The binding site on primosomal replication protein N from Pseudomonadota poses a mixed chemical problem. Much of it lies in loops, where isoleucine, proline and phenylalanine side chains sit among charged residues and exposed backbone. A binder must cover the nonpolar surface while leaving the polar groups paired with either protein or water.

Target sequence: MNRLVLAAALVERAATRFTPAGLPALDLGLKHESEVSEDGQPRKVSMEMRAVAIGAVTQGLLPLALGSACIFAGFITSTRNGRGLLFHITSVEPDARTEPIRIDSFQ

Starting binder, a 124-residue nanobody (VHH): EVQLVESGGGLVQPGGSLTLSCAASGFTFSDYYMAWYRQAPGKKRELVAGISTESKTKYMDSVKGRFTISRDNAKNSVYLQMNSLRAEDTAVYYCATLAPLLYNGTLYLTPALWGQGTLVTVSS

Modelled complex:
């Protein structure tokens, strides 16, 4: 199993590039902040994560404002130089931590 | 640079009133849905009220009839008028932009830019 699910803000998005196969790709920066329990103790977590989105998932990411909080899901690889991690995003959904708001709920 | 700055928080007695203000800068304010969120100690941050680009509104049930969200696009500002305040309204109040997110054919709004917050304490 290689699956990551991360609540994060989209803080960087590079211009669209294309893979050799012709698929659209977005290079992204994510910022994660949370507080978790580790052995019964609270621990604050703050980190940035490099990410990429390839193919159809880019359609929802292109119009997304920087700073938007979302749930990103996908898998992790090594970077090409082998010295870091890259989060390959395969899905994006509303962040459940801040109750999702349907646009049609406004009166 | 892009900012949201809240003001107007303070200490108030139950039954009292406060007006919160949020001044926006560095982006085209009139293009964005805006919201007020609040977070009490030990609780999740929750939506209080939202306002569309055309001033349509949404409120959480517990504040309906007591709170009024409004906006002034000429001043790049959003406001929250809070009346009939109760102890349970004690929280840090945050201004936020709402950004669209399309998910499974439904268009949602998710907070994107946040202010630093303003504290409201309702206590005798």

All structures here are predicted, and the binding outcomes are computed from them rather than measured. Each mutant is compared with the reference, meaning the best design up to that point. Residues are numbered sequentially along each chain, not by an antibody scheme.

In the starting model, binder Leu107, Leu109 and Pro111 in CDR3 form backbone hydrogen bonds with target Ile103, Ile101 and Ala69, respectively. CDR2 lies along the target's C-terminal residues, Ser105 to Gln107.

In silico, Tyr103Leu should not alter affinity for the target. Binder Tyr103, in CDR3, rests against target Glu93 and Pro94, whereas the leucine finds no lasting partner and the pose shifts. Binder Tyr37 and Trp114 now reach target Thr98, while several CDR3 contacts lapse, including that of Tyr108 with target Pro94. These gains and losses may cancel, and the starting design remains the reference.

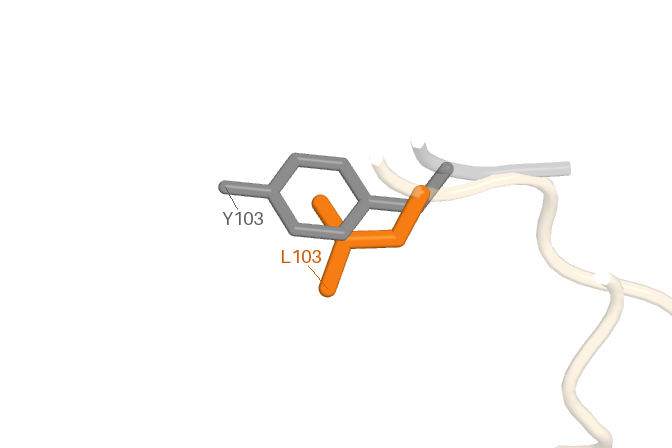
Tyr103Leu with the old binder laid onto the new pose, the old side chain gray and the new one orange; target residues, blue in close-ups, are here too distant to be drawn. The close-ups each come from a single predicted structure, whose polar contacts are dashed; the text follows the consensus of the predictions, so the two can differ.

For the Tyr108Gln mutant, the modelled interface binds about as well as before. Binder Tyr108, in CDR3, spans target Pro94, Pro100 and Arg102, of which glutamine retains only Pro100. The backbone bond from binder Leu107 to target Ile103 is also lost, but binder Val2 and Tyr32 pick up contacts along target Pro63 to Leu66, which may compensate. The mutation is not kept.

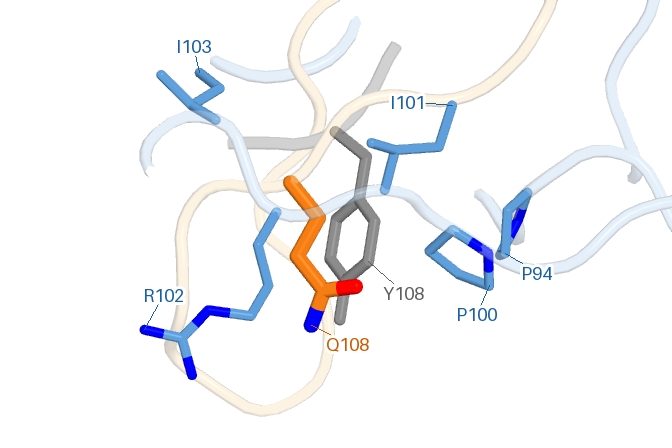
Tyr108Gln with target Pro94 and Pro100 to Ile103.

The predicted outcome of Tyr103Lys is essentially no change in affinity. Lysine could in principle pair with target Glu93, but it holds neither that residue nor Pro94, the tyrosine's other partner. The pose moves again, with binder Tyr108 trading target Pro94 for Ile101. The ring at binder position 103 appears dispensable in this background, and the reference stands.

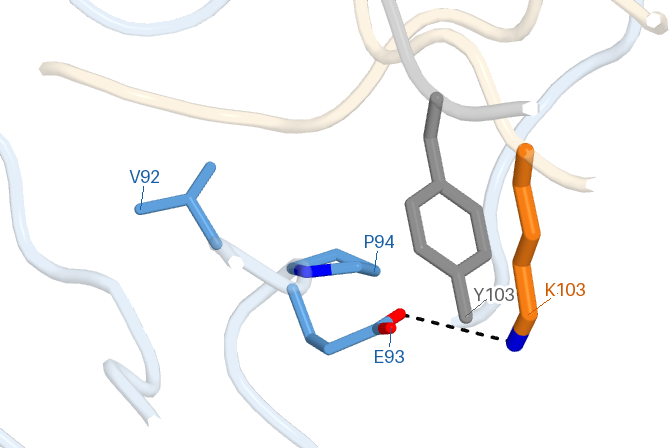
Tyr103Lys with target Val92, Glu93 and Pro94.

Ala112Ser is likely an improvement in predicted binding. At this CDR3 position, both alanine and serine lie against target Gly67 and Ser68. A small hydroxyl group may suit that polar, backbone-rich surface, although no new hydrogen bond appears and the contacts alone do not explain the gain. Ser112 is carried forward into the new reference.

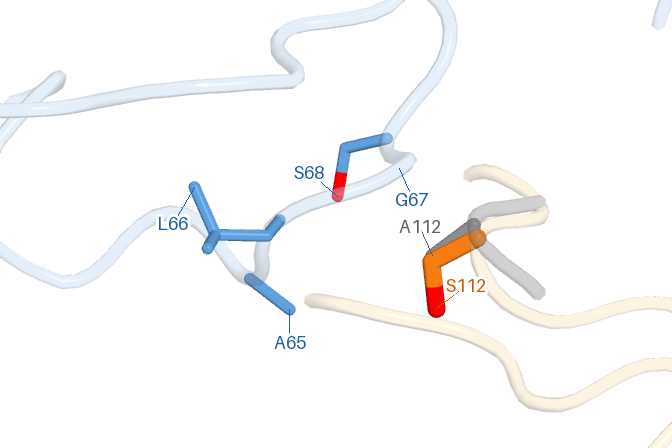
Ala112Ser with target Ala65 to Ser68.

According to the prediction, Tyr103Asp makes the binder far worse at holding the target. The mutant cannot be placed on the target with confidence, so its contacts are unknown. Because leucine and lysine are tolerated here, albeit before Ala112Ser, loss of the ring is an unlikely sole cause. Repulsion between the aspartate and target Glu93 is a more plausible one, and the binder keeps Tyr103.

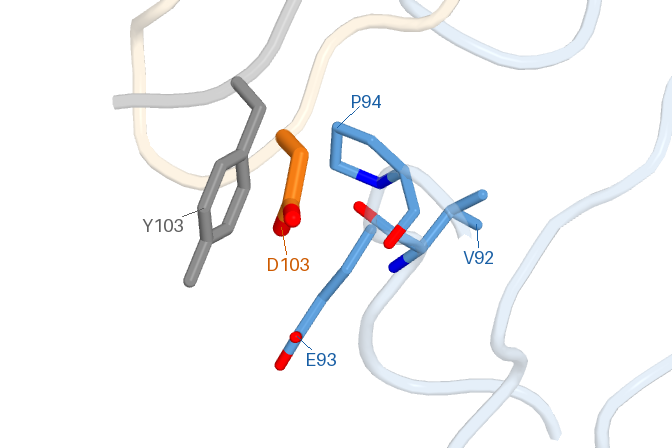
Tyr103Asp laid onto the earlier design's pose, with target Val92, Glu93 and Pro94.

In silico, Ser112His should lower affinity for the target. Histidine preserves the serine's contacts with target Gly67 and Ser68, reaches Ala65 and forms a hydrogen bond to the backbone of Leu66. The added contacts do not translate into a better result, perhaps because the larger ring is costly to accommodate and to strip of water. The reference retains serine.

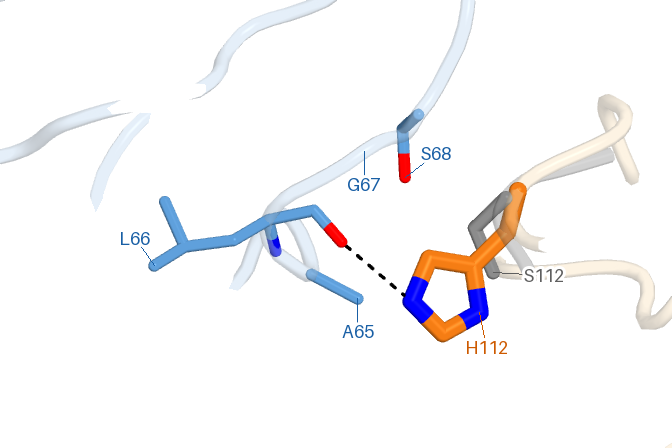
Ser112His with target Ala65 to Ser68.

For the Thr57Leu mutant, the interface is predicted to bind worse. This CDR2 residue pairs its backbone with that of target Gln107 whichever side chain it carries. The differences arise elsewhere: binder Tyr37 and Leu47 lose hydrogen bonds to target Thr98 and Glu99, while new contacts form with target Ile101 and Ser105. The loss may therefore stem indirectly from a loosened framework contact, and Thr57 stays.

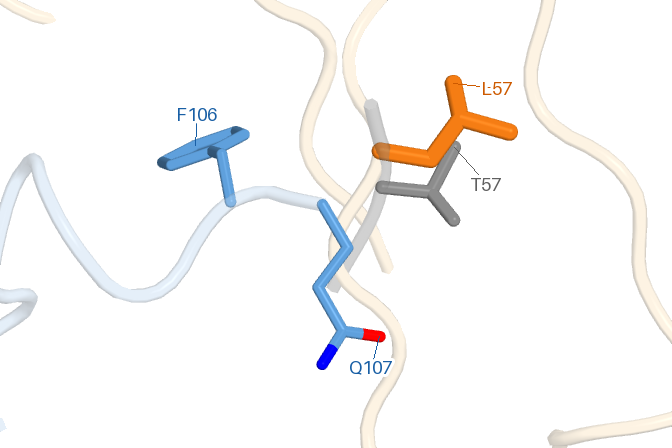
Thr57Leu with target Phe106 and Gln107.

For Tyr33Ala, the predicted outcome is no appreciable change in affinity. Binder Tyr33, in CDR1, touches target Ile103 and Phe106, and alanine maintains neither contact. Binder Tyr37 gains a hydrogen bond to the backbone of target Glu99, and binder Lys58 gains one to target Ser105 while leaving Ile101. Binder Glu46 also comes close to the like charge of target Glu99. The effects seem to balance, and the reference is unchanged.

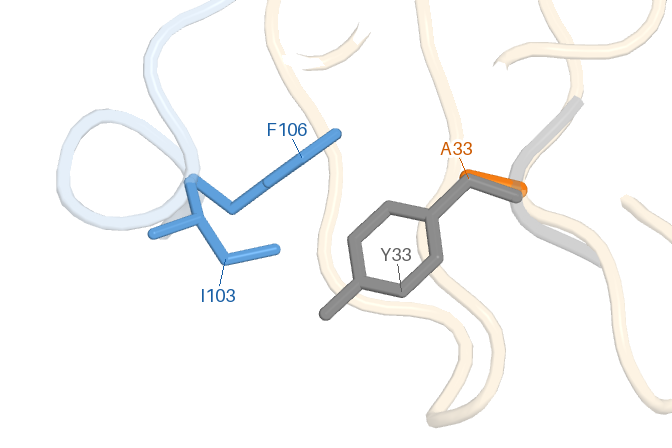
Tyr33Ala with target Ile103 and Phe106.

Thr110Val is expected to improve binding. Threonine at this CDR3 position forms a hydrogen bond to the backbone of target Ala69. Valine, similar in shape but with a methyl in place of the hydroxyl, gives up that bond and settles against target Pro94. Nonpolar contact with the proline ring is apparently worth more here than a hydrogen bond made in competition with water. Val110 joins Ser112 in the reference.

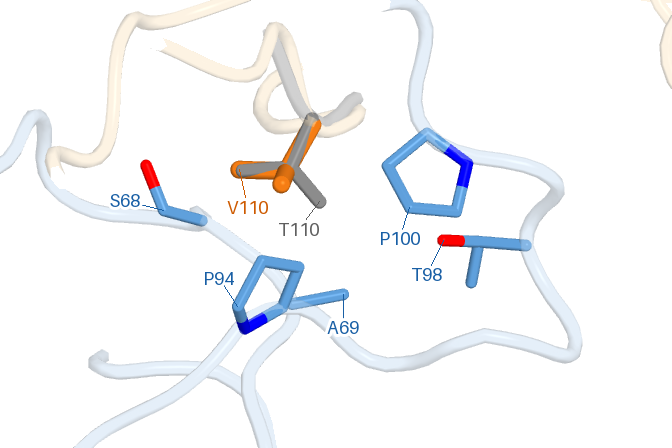
Thr110Val with target Ser68, Ala69, Pro94, Thr98 and Pro100.

According to the prediction, Tyr33Ala on this new reference makes the binder better at holding the target. As before, the ring's contacts with target Ile103 and Phe106 disappear, and binder Tyr37 and Lys58 gain hydrogen bonds to target Glu99 and Ser105. This time Lys58 also gains packing against that serine, and no close approach of binder Glu46 to target Glu99 emerges, which may tip the balance. The two backgrounds differ only at binder position 110, so the benefit appears to depend on the valine. Ala33 is carried forward.

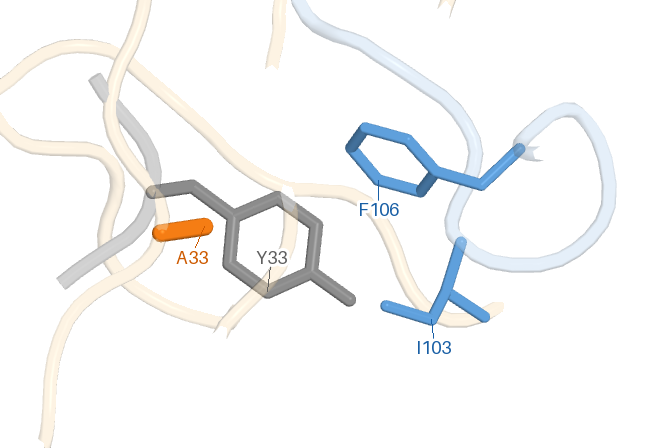
Tyr33Ala with target Ile103 and Phe106.

In silico, Ser112Thr should weaken binding to the target. Threonine stays against target Ser68 but loses Gly67, and binder Ala99 parts from target Ala65. Since the hydroxyl is preserved, the added methyl branch probably disturbs a close fit. Together with the histidine result, this suggests little room for anything larger than serine, which is retained.

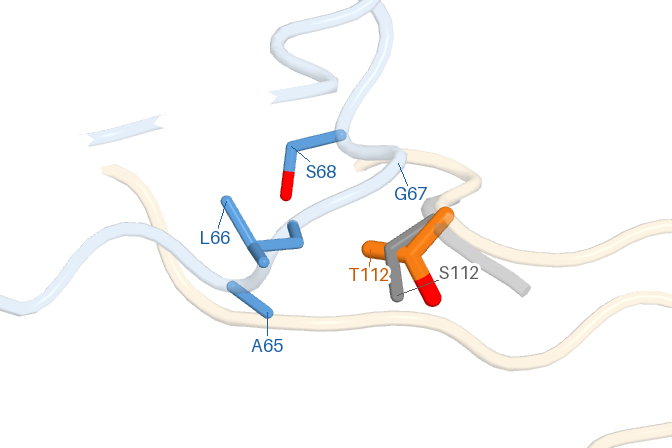
Ser112Thr with target Ala65 to Ser68.

For the Tyr108Gln mutant of the current reference, the modelled interface binds far worse. Glutamine still meets target Pro94 and Arg102 but not target Pro100. Binder Leu98 and Ser112 also lose target Ile101 and Gly67, respectively, and the only gain is between binder Pro100 and target Pro63. The contacts through binder Val2 and Tyr32 that accompany this mutation in the starting design do not arise, which may be why the aromatic ring now matters. Tyr108 is kept.

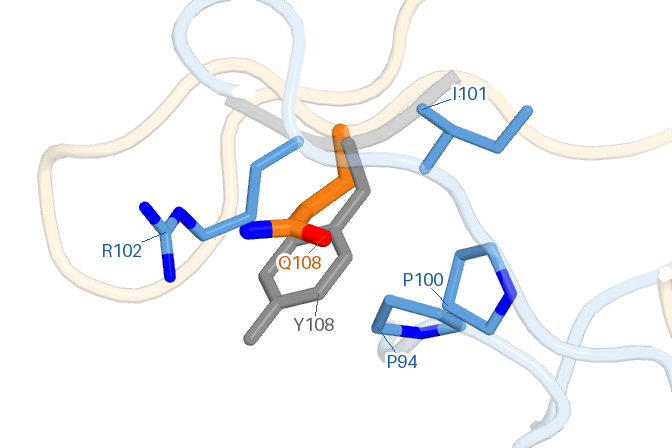
Tyr108Gln with target Pro94, Pro100, Ile101 and Arg102.

The predicted outcome of Pro100Ile, in the binder's CDR3, is a large loss of affinity. The proline only grazes target Pro63 and Leu64, whereas isoleucine lies against target Ile103. Binder Tyr37 loses its hydrogen bond to target Glu99, and binder Ser112 leaves target Gly67. Proline restricts backbone geometry, so its value probably lies in shaping the loop more than in direct contact. The reference stands.

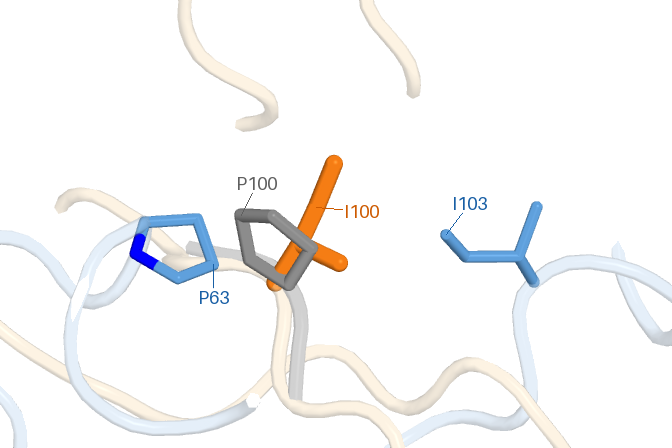
Pro100Ile with target Pro63 and Ile103.

Ala99Glu is likely a major setback for predicted binding. Binder Ala99, in CDR3, sits against target Ala65, and the mutant yields no reliable pose from which to read new contacts. A long, charged side chain presumably fits poorly where a methyl group meets a small nonpolar patch. The alanine is retained.

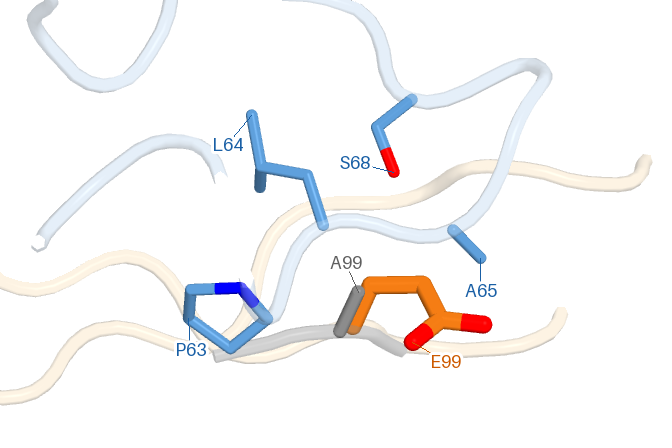
Ala99Glu with target Pro63, Leu64, Ala65 and Ser68.

According to the prediction, Leu109Tyr leaves the binder worse at holding the target. Both residues at this CDR3 position form a backbone bond with target Ile101 and touch target Ile103 and Phe106. Around them, binder Ser52 loses target Phe106, binder Tyr37 loses its bond to target Glu99, and binder Lys58 and Tyr108 replace Leu98 against target Ile101. The bulkier ring may displace its neighbours, and leucine stays in the reference.

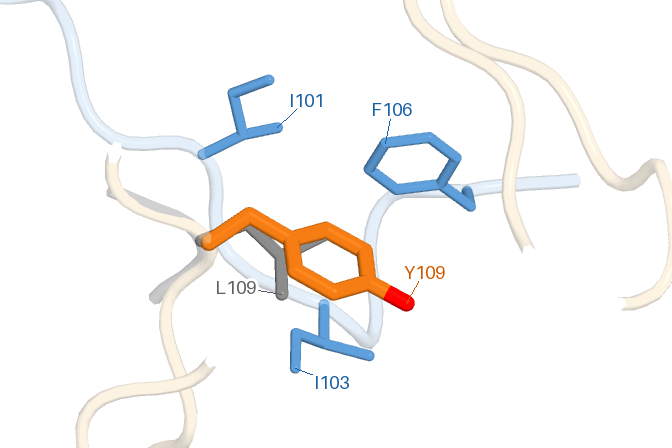
Leu109Tyr with target Ile101, Ile103 and Phe106.

In silico, Gly50Phe should sharply lower affinity for the target. Binder Gly50, in CDR2, makes only marginal contact with target Ile101 and Phe106, and phenylalanine engages both. However, binder Lys56 and Thr57 release target Gln107, breaking a backbone pairing, and binder Tyr37 loses its bond to target Glu99. Although chemically matched to these hydrophobic partners, the ring probably takes up space that the target's tail needs. The mutation is not kept.

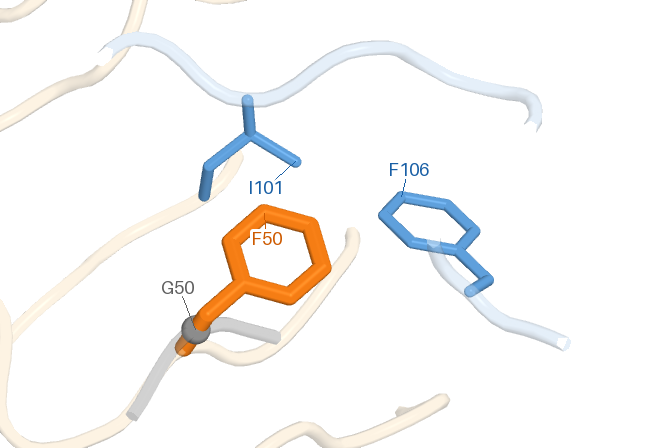
Gly50Phe with target Ile101 and Phe106.

The best design of the series carries Tyr33Ala, Thr110Val and Ala112Ser. It ranks far above the starting design in predicted binding, and its interface is modelled with moderate confidence.

Final sequence: EVQLVESGGGLVQPGGSLTLSCAASGFTFSDYAMAWYRQAPGKKRELVAGISTESKTKYMDSVKGRFTISRDNAKNSVYLQMNSLRAEDTAVYYCATLAPLLYNGTLYLVPSLWGQGTLVTVSS

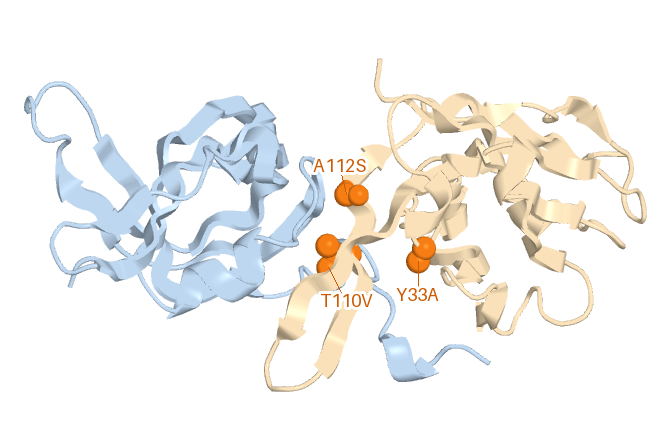
The whole final complex, with the target pale blue, the binder pale orange and the side chains that differ from the start as orange spheres.

The predictions favor a binder that holds this target by its backbone and fits nonpolar side chains around those bonds. Binder Leu107, Leu109, Pro111 and Thr57 supply the backbone pairing, while framework Tyr37, Lys44 and Leu47 secure target Glu99 through hydrogen bonds and a salt bridge. Among the side chains compared, the preferred ones are tyrosine at binder position 108 across target Pro94, Pro100 and Arg102, leucine at 109 against target Ile103 and Phe106, and valine at 110 beside target Pro94. Proline at binder position 100 and threonine at 57 are also favored, probably for indirect structural reasons.

Elsewhere on the binder, the predictions favor small residues: serine at 112, alanine at 99, glycine at 50 and, once Val110 is present, alanine at 33. Position 103 accepts leucine or lysine in the starting background. The changes to avoid are acidic residues at 99 or 103 and added bulk at 50, 109 or 112, even where the larger side chain makes more contact with the target.